# Fitting a minibinder to an ABM domain-containing protein

An exposed beta sheet poses a mixed chemical problem: a binder must cover oily side chains without stranding the polar groups beside them. Here the sheet, with its flanking helices and loops, belonged to an ABM domain-containing protein from Actinomycetes. Every structure and outcome below was computed, and none was measured.

Target sequence: MRATWLKVVPDQLSRSLEFYRSSVLPELEQLDGFCSASLMVDHPACRRAVACSTFDSMDAMARNRDRATELRSRRVRELGAEVIDVAEFELAIAHLRVPELV

Starting minibinder: HGDDEELEAALRFIFAQIQNLFVMIQFAMARAAEEGDRELLEELRYYARELQDMWDELQENPDAAEEFRELFEEIIDLFRENGFIVIFA

Computed backbone of the complex, before any changes:
């Protein structure tokens, strides 16, 4: 899984959601090993979001990292968003129990 | 051969969705903690435990996949009831 925490511009919410559906998702679906994607936005504050993508393997995620980074940079430029953090991990849920995530 | 491969693909997809939900729960917990929303924090802890139990059960009993769909819908409803926008693909 690759997770990206974002600070978003609140008055761009509708544009950000449309851009995610029409541009970001289709490009994510072209990444090597793509499995699923999600976006969660803290509304009504609209200042924070988390975007996730999952892949078939850690190797596939490593192979697509450079392209995923380029896509992320384009999203930041297009929407004026700020990347707070990016994390890549393989979920072994026994190692990511809720107490460890909190 | 087709049935086994389809089951494995479905399970991998479910495990991927559980990963997404854990990150979403953590994200929602951060907002709830900042706002002092103890009721939401308690609901999020409950569902995090339910997800962990589901993950453990699916390791041994793939037939539990139908229970996951119900759990998934409950968690998404909780997010939307609490003002989060959620998109899946």
């Amino acid at each position: 899984m690759r997770a990206t925490w974002l600070k978003v511009v609140p008055d761009q919410l509708s544009r950000s959601l449309e851009f995610y559906r029409s541009s970001v998702l289709p490009e994510l679906e072209q990444l090597d090993g793509f499995c699923s994607a999600s976006l969660m936005v803290d509304h009504p504050a609209c200042r924070r979001a988390v975007a996730c993508s999952t892949f078939d393997s850690m190797d596939a995620m490593a192979r697509n990292r450079d392209r995923a980074t380029e896509l992320r940079s384009r999203r930041v430029r297009e929407l004026g968003a700020e990347v707070i953090d990016v994390a890549e991990f393989e979920l072994a849920i026994a190692h990511l129990r809720v107490p460890e995530l909190v | 051969h087709g049935d086994d491969e389809e089951l494995e693909a479905a399970l991998r997809f479910i495990f991927a969705q559980i990963q997404n939900l854990f990150v979403m729960i953590q994200f929602a917990m951060a907002r709830a903690a900042e706002e002092g929303d103890r009721e939401l924090l308690e609901e999020l802890r409950y569902y995090a435990r339910e997800l962990q139990d589901m993950w453990d059960e699916l390791q041994e009993n793939p037939d539990a996949a139908e229970e996951f769909r119900e759990l998934f819908e409950e968690i998404i409803d909780l997010f939307r009831e609490n003002g989060f926008i959620v998109i899946f693909a």

The 89-residue binder laid its first helix across the sheet and paired a short strand with the edge. Each design mutated the best design so far and was compared with it.

## 1. Binder positions 23 and 27

Valine 23 and phenylalanine 27, both in the first helix, went to isoleucine. Val23 had touched target Met1 and Cys52, while Phe27 covered target Met40, Asp42 and Arg48 through Val50. Our model suggested that the pair severely hindered recognition. No reliable bound structure emerged. Losing the broad ring was a plausible cause, though neither mutation was isolated.

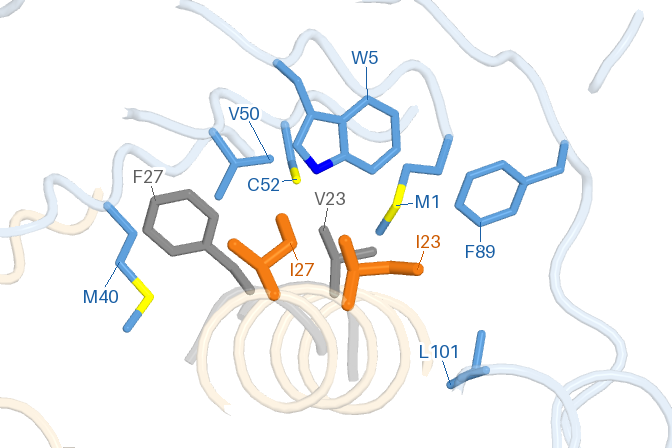
Valine 23 and phenylalanine 27 to isoleucine, overlaid on the earlier pose near target Met1, Met40 and Val50, with old side chains gray, new ones orange and target residues blue. Here and below, any dashes link polar atoms that lie close in one sampled model; the discussion ignores those that don't recur across predictions.

## 2. Binder position 16

Alanine 16, resting against target Thr54, went to glycine. This binder was predicted to bind more strongly and became the best design so far. Gly16 only grazed the target, but binder Gln19 reached Thr54, and binder Asn20 moved its hydrogen bonding from target Ser36 to Ser38. Removing the methyl probably let the helix settle more comfortably.

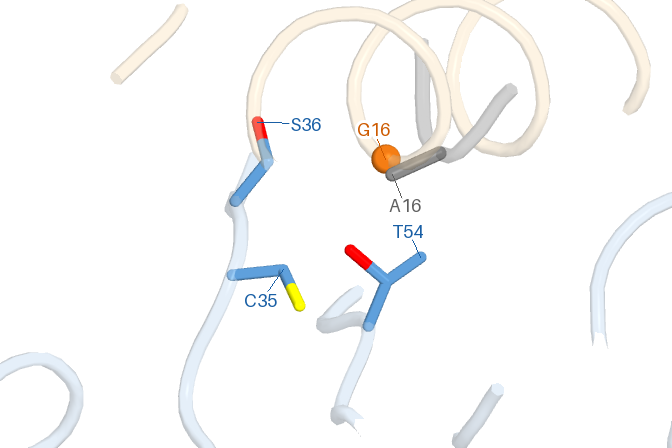
Alanine 16 to glycine beside target Cys35, Ser36 and Thr54.

## 3. Binder positions 27 and 31

Phenylalanine 27 went to isoleucine, and arginine 31 to glutamine. The ring had covered the patch around target Met40, and Arg31 had formed a salt bridge with target Asp42. I'd call this a heavy loser for predicted binding. Ile27 reached only Met40 and Val50, and neutral Gln31 touched Asp42 without the bridge. Either loss could have contributed.

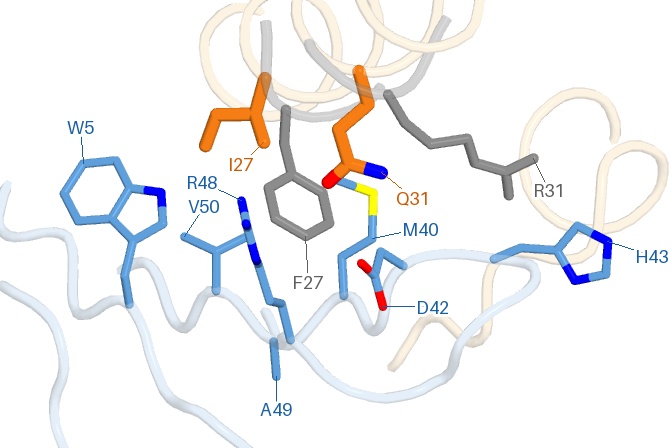
Phenylalanine 27 to isoleucine and arginine 31 to glutamine near target Met40, Asp42 and Val50.

## 4. Binder position 87

Isoleucine 87, in the strand, went to proline. It had nestled against target Leu17, Tyr20, Arg21 and Leu39, with backbone hydrogen bonding to Leu39. The variant was predicted to bind far worse, and the model could not place it reliably. Proline lacks an amide hydrogen, so it likely disrupted the strand pairing.

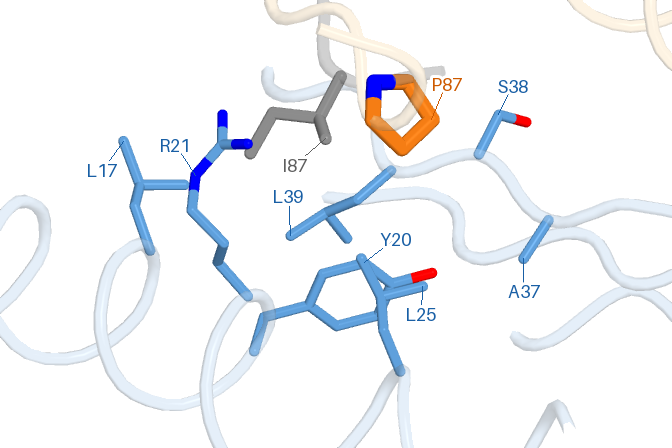
Isoleucine 87 to proline near target Tyr20, Arg21 and Leu39.

## 5. Binder positions 55 and 87

Tryptophan 55, a second-helix residue touching target Ile93, went to tyrosine. Isoleucine 87, lying against the target helix, went to phenylalanine. Our calculations indicated that these mutations disfavored complex formation. Tyr55 merely brushed target Leu91, and Phe87 kept the backbone pairing but lost the side-chain packing. The ring may have fitted poorly, although position 55 could share the blame.

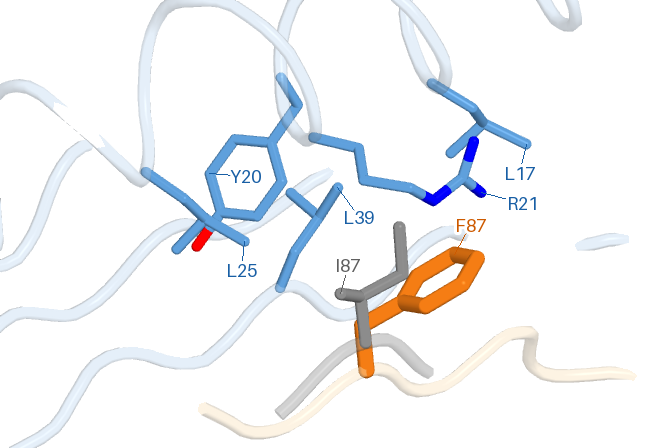
Isoleucine 87 to phenylalanine near target Leu17, Tyr20 and Leu39.

## 6. Binder positions 24 and 87

Methionine 24, touching target Met40, went to arginine, and isoleucine 87, paired with target Leu39, went to valine. Per the model, this probably impaired recognition badly. No dependable complex resulted. Valine suits strands, so I suspected the charge placed against oily Met40, though shortening Ile87 may also have cost packing.

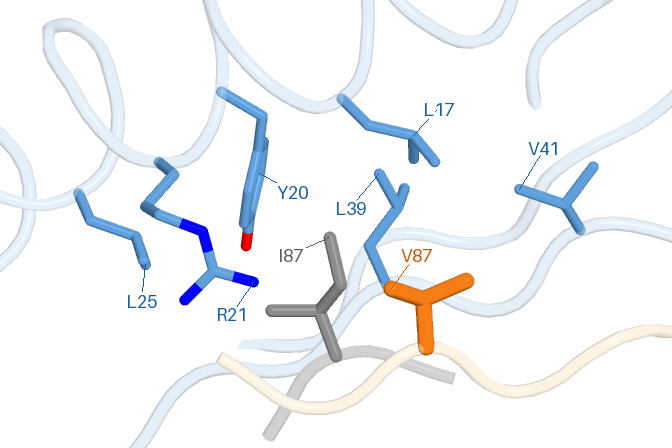
Isoleucine 87 to valine near target Leu17, Tyr20 and Leu39.

## 7. Binder positions 19 and 24

Glutamine 19, against target Thr54 and Leu91, went to lysine, and methionine 24, against target Met40, went to leucine. Our model suggested that the pair enhanced recognition, making this the best design so far. Both kept their partners. Binder Asn20 gained a hydrogen bond to Thr54, while binder Arg45 and Val86 reached target Val98 and Met40, respectively. The helix may have seated better, but neither mutation could be credited alone.

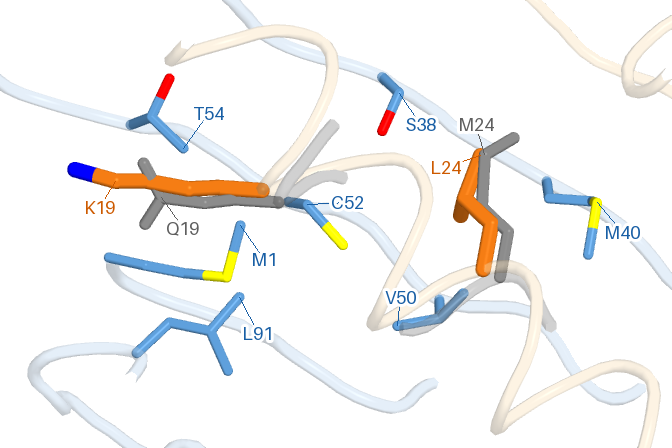
Glutamine 19 to lysine and methionine 24 to leucine near target Met40, Thr54 and Leu91.

## 8. Binder positions 29 and 83

Methionine 29, a first-helix residue touching target Val98 and Pro99, went to histidine. Glycine 83, in a loop skimming target Val41, His43 and Pro44, went to glutamate. Predicted binding was far weaker. Glu83 met Pro44, but His29 made no lasting contact, and binder Asn20 lost hydrogen bonds to target Thr54 and the Ser38 backbone. Lost hydrophobic packing or a strained loop could explain it.

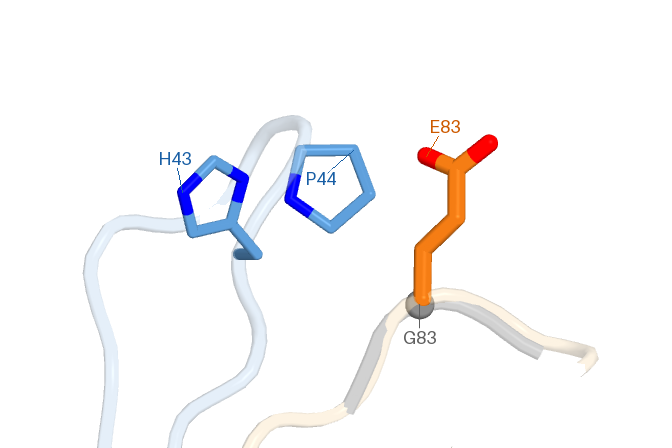
Glycine 83 to glutamate beside target His43 and Pro44.

## 9. Binder positions 32 and 86

Alanine 32, in the first helix and without a regular target partner, went to proline. Valine 86, a strand residue against target Met40, went to glutamine. I'd call this a major loser for predicted binding. The model found no convincing arrangement. Proline may have distorted the helix, or the polar amide may have suited Met40 poorly.

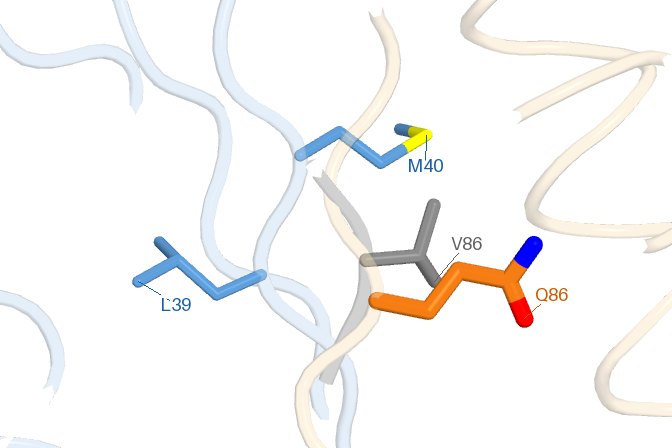
Valine 86 to glutamine beside target Leu39 and Met40.

## 10. Binder positions 20 and 23

Asparagine 20, hydrogen bonded to target Ser38 and Thr54, went to isoleucine. Valine 23, against target Met1, Cys52 and Phe89, went to phenylalanine. The variant was predicted to bind worse. Phe23 additionally reached target Ala3, Trp5 and Val50, while Ile20 touched the sheet without hydrogen bonding. Wider contact apparently failed to repay the lost polar bonds, or the ring crowded the interface.

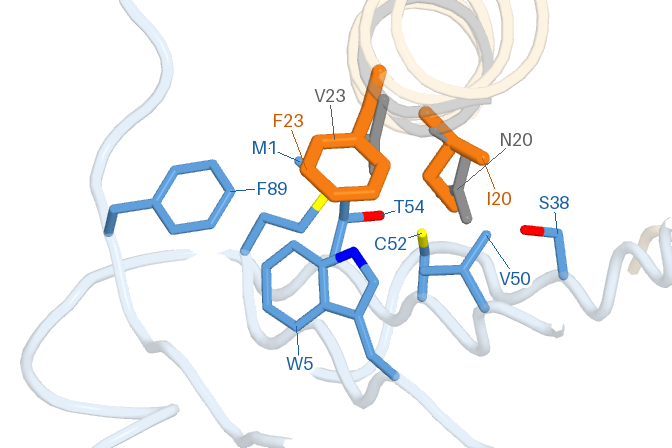
Asparagine 20 to isoleucine and valine 23 to phenylalanine near target Trp5, Ser38, Cys52 and Thr54.

## 11. Binder position 27

Phenylalanine 27, now touching target Trp5 as well as the Met40 patch, went to tryptophan. Our calculations indicated a roughly neutral effect on complex formation, so Phe27 stayed. Trp27 traded target Trp5 for target Val41. Binder Arg31 lost its bridge to target Asp42 and approached the like-charged target Arg48. Either ring seemed able to cover the patch, and the bridge looked dispensable here.

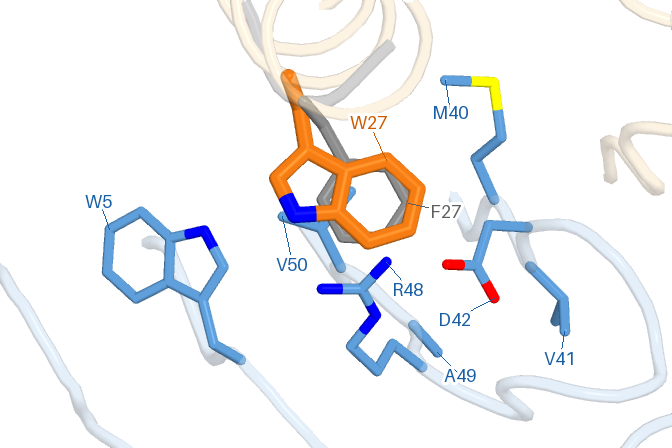
Phenylalanine 27 to tryptophan near target Trp5, Met40, Val41 and Arg48.

## 12. Binder position 24

Leucine 24, against target Met40, went to alanine. Per the model, recognition probably remained intact, and Leu24 was retained. Ala24 still reached Met40, suggesting that bulk mattered little. Binder Asn20 lost its bonds to target Ser38, perhaps offset by a new hydrogen bond from the binder's Gly16 backbone to target Ser36.

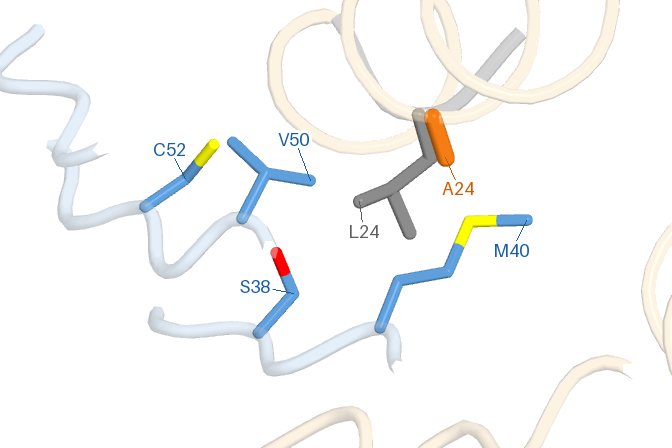
Leucine 24 to alanine near target Ser38, Met40 and Val50.

## 13. Binder positions 20 and 22

Asparagine 20, bonded to target Ser38 and Thr54, went to isoleucine, and phenylalanine 22, against target Ile93 and Leu96, went to leucine. Our model suggested that this hindered recognition. Ile20 again made no hydrogen bonds, and Leu22 kept only Leu96. The repeat cast suspicion on Ile20, though weaker packing along the target's tail could also have mattered.

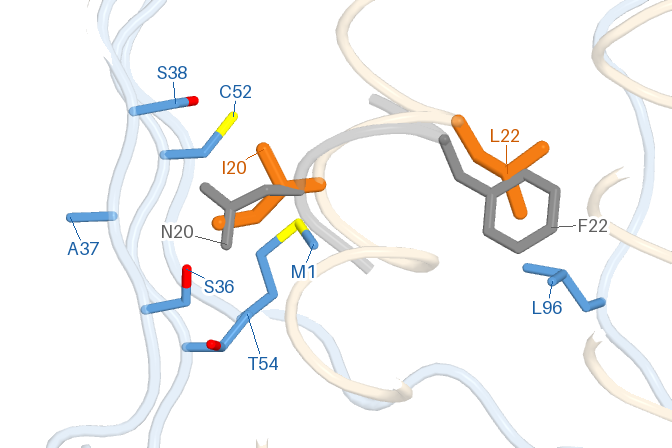
Asparagine 20 to isoleucine and phenylalanine 22 to leucine near target Ser38, Thr54 and Leu96.

## 14. Binder positions 17 and 45

Glutamine 17, grazing target Ser36, went to lysine, and arginine 45, a second-helix residue against target Val98, went to serine. This binder was predicted to bind about as strongly and was not adopted. Each new side chain only skimmed its predecessor's partner, suggesting that both positions were peripheral.

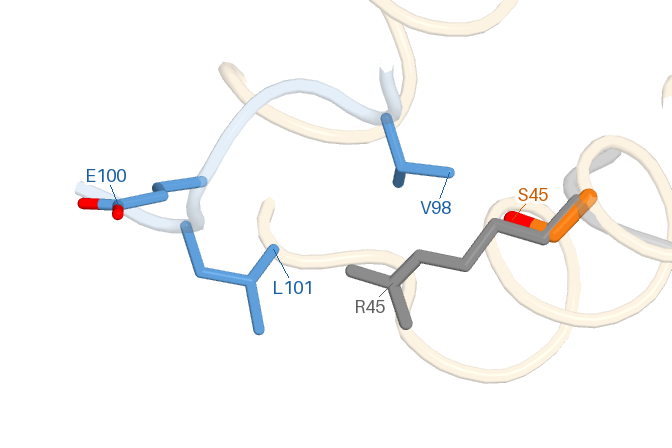
Arginine 45 to serine near target Val98, Glu100 and Leu101.

## 15. Binder position 85

Isoleucine 85 went to threonine. It had touched target Leu13, Leu17 and His43 and paired with the backbone of target Val41. I'd call this neutral for predicted binding, so Ile85 remained. Thr85 kept the Leu17 contact and the pairing. Being beta-branched too, it probably preserved the strand's shape.

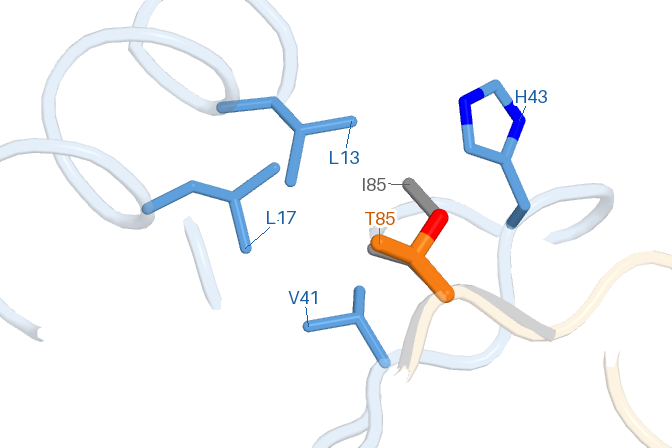
Isoleucine 85 to threonine near target Leu13, Leu17, Val41 and His43.

## 16. Binder positions 27 and 34

Phenylalanine 27, over the target's Met40 patch, went to tyrosine, and glutamate 34, salt-bridged to target Arg48, went to leucine. The variant was predicted to bind much worse. No trustworthy complex appeared. Since tryptophan had fitted, size alone seemed an unlikely cause, leaving a poorly placed hydroxyl or the lost charge pair as candidates.

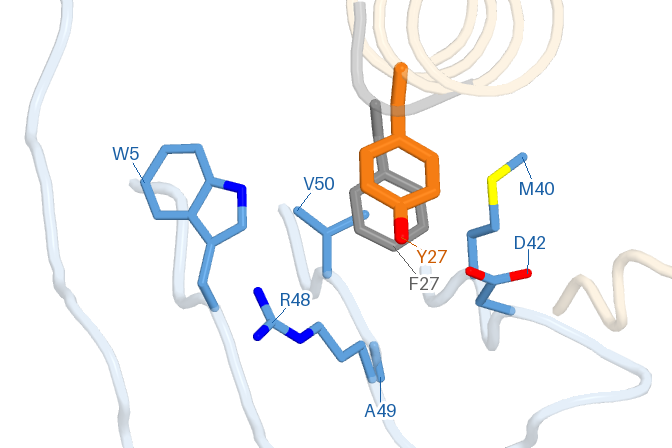
Phenylalanine 27 to tyrosine near target Trp5, Met40, Asp42 and Arg48.

## 17. Binder positions 20 and 30

Asparagine 20, bonded to target Ser38 and Thr54, went to aspartate, and alanine 30, without a steady partner, went to histidine. Our calculations indicated that the pair disfavored complex formation. Asp20 hydrogen bonded to target Ser36, Ser38 and Thr54, while His30 stayed unengaged. The contacts offered no clear explanation, though burying a charge may have been costly.

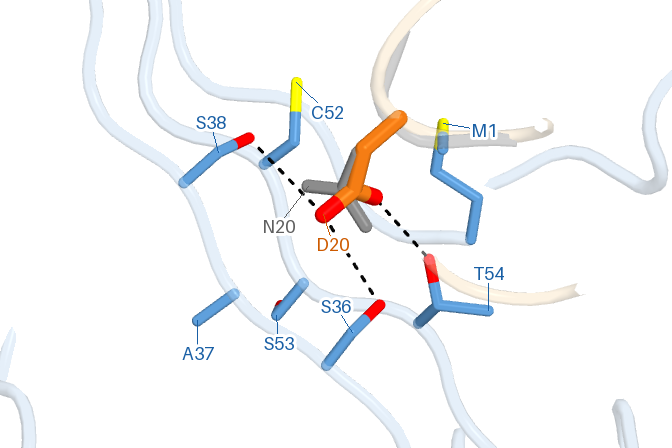
Asparagine 20 to aspartate near target Ser36, Ser38 and Thr54.

## 18. Binder position 26

Glutamine 26, against target Leu96, went to proline. Per the model, this probably left recognition intact, and it was not carried forward. Pro26 still touched Leu96, although binder Asn20 lost its bond to target Thr54 and binder Trp55 left target Ile93. The contacts did not explain why a mid-helix proline was tolerated.

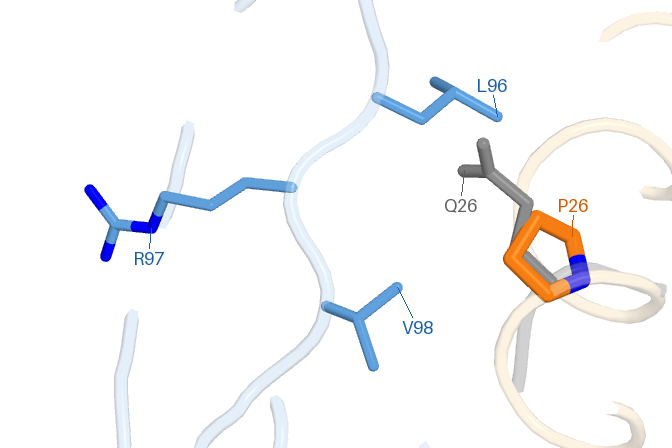
Glutamine 26 to proline near target Leu96, Arg97 and Val98.

## What the predictions favored

The overall best was design 7, carrying alanine 16 to glycine, glutamine 19 to lysine and methionine 24 to leucine. It was predicted to bind far better than the start, with a confidently modelled interface.

Final sequence: HGDDEELEAALRFIFGQIKNLFVLIQFAMARAAEEGDRELLEELRYYARELQDMWDELQENPDAAEEFRELFEEIIDLFRENGFIVIFA

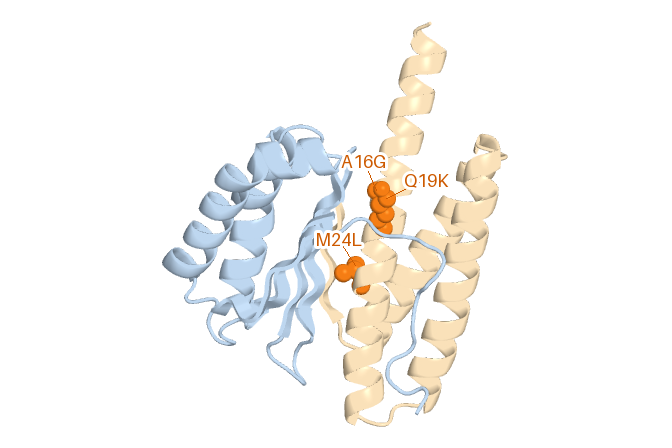
The final complex, with the target pale blue, the binder pale orange and side chains differing from the start as orange spheres.

The predictions favored a binder strand paired with target Val41, Leu39 and Ala37, with isoleucine at 87 and either isoleucine or threonine at 85. In the first helix, they favored glycine over alanine at 16, neutral polar asparagine at 20 facing target Ser38 and Thr54, and phenylalanine or tryptophan at 27. Position 24 accepted leucine or alanine against target Met40, while Lys19 lay against target Thr54 and Leu91. Binder Phe22, Met29 and Trp55 supplied hydrophobic contact with the target's tail, and Glu34 paired with target Arg48.

The clearest thing to avoid was proline at 87. With less certainty, because the mutations came in pairs, the predictions also argued against isoleucine or aspartate at 20, isoleucine or tyrosine at 27, and arginine at 24 or glutamine at 86 beside target Met40.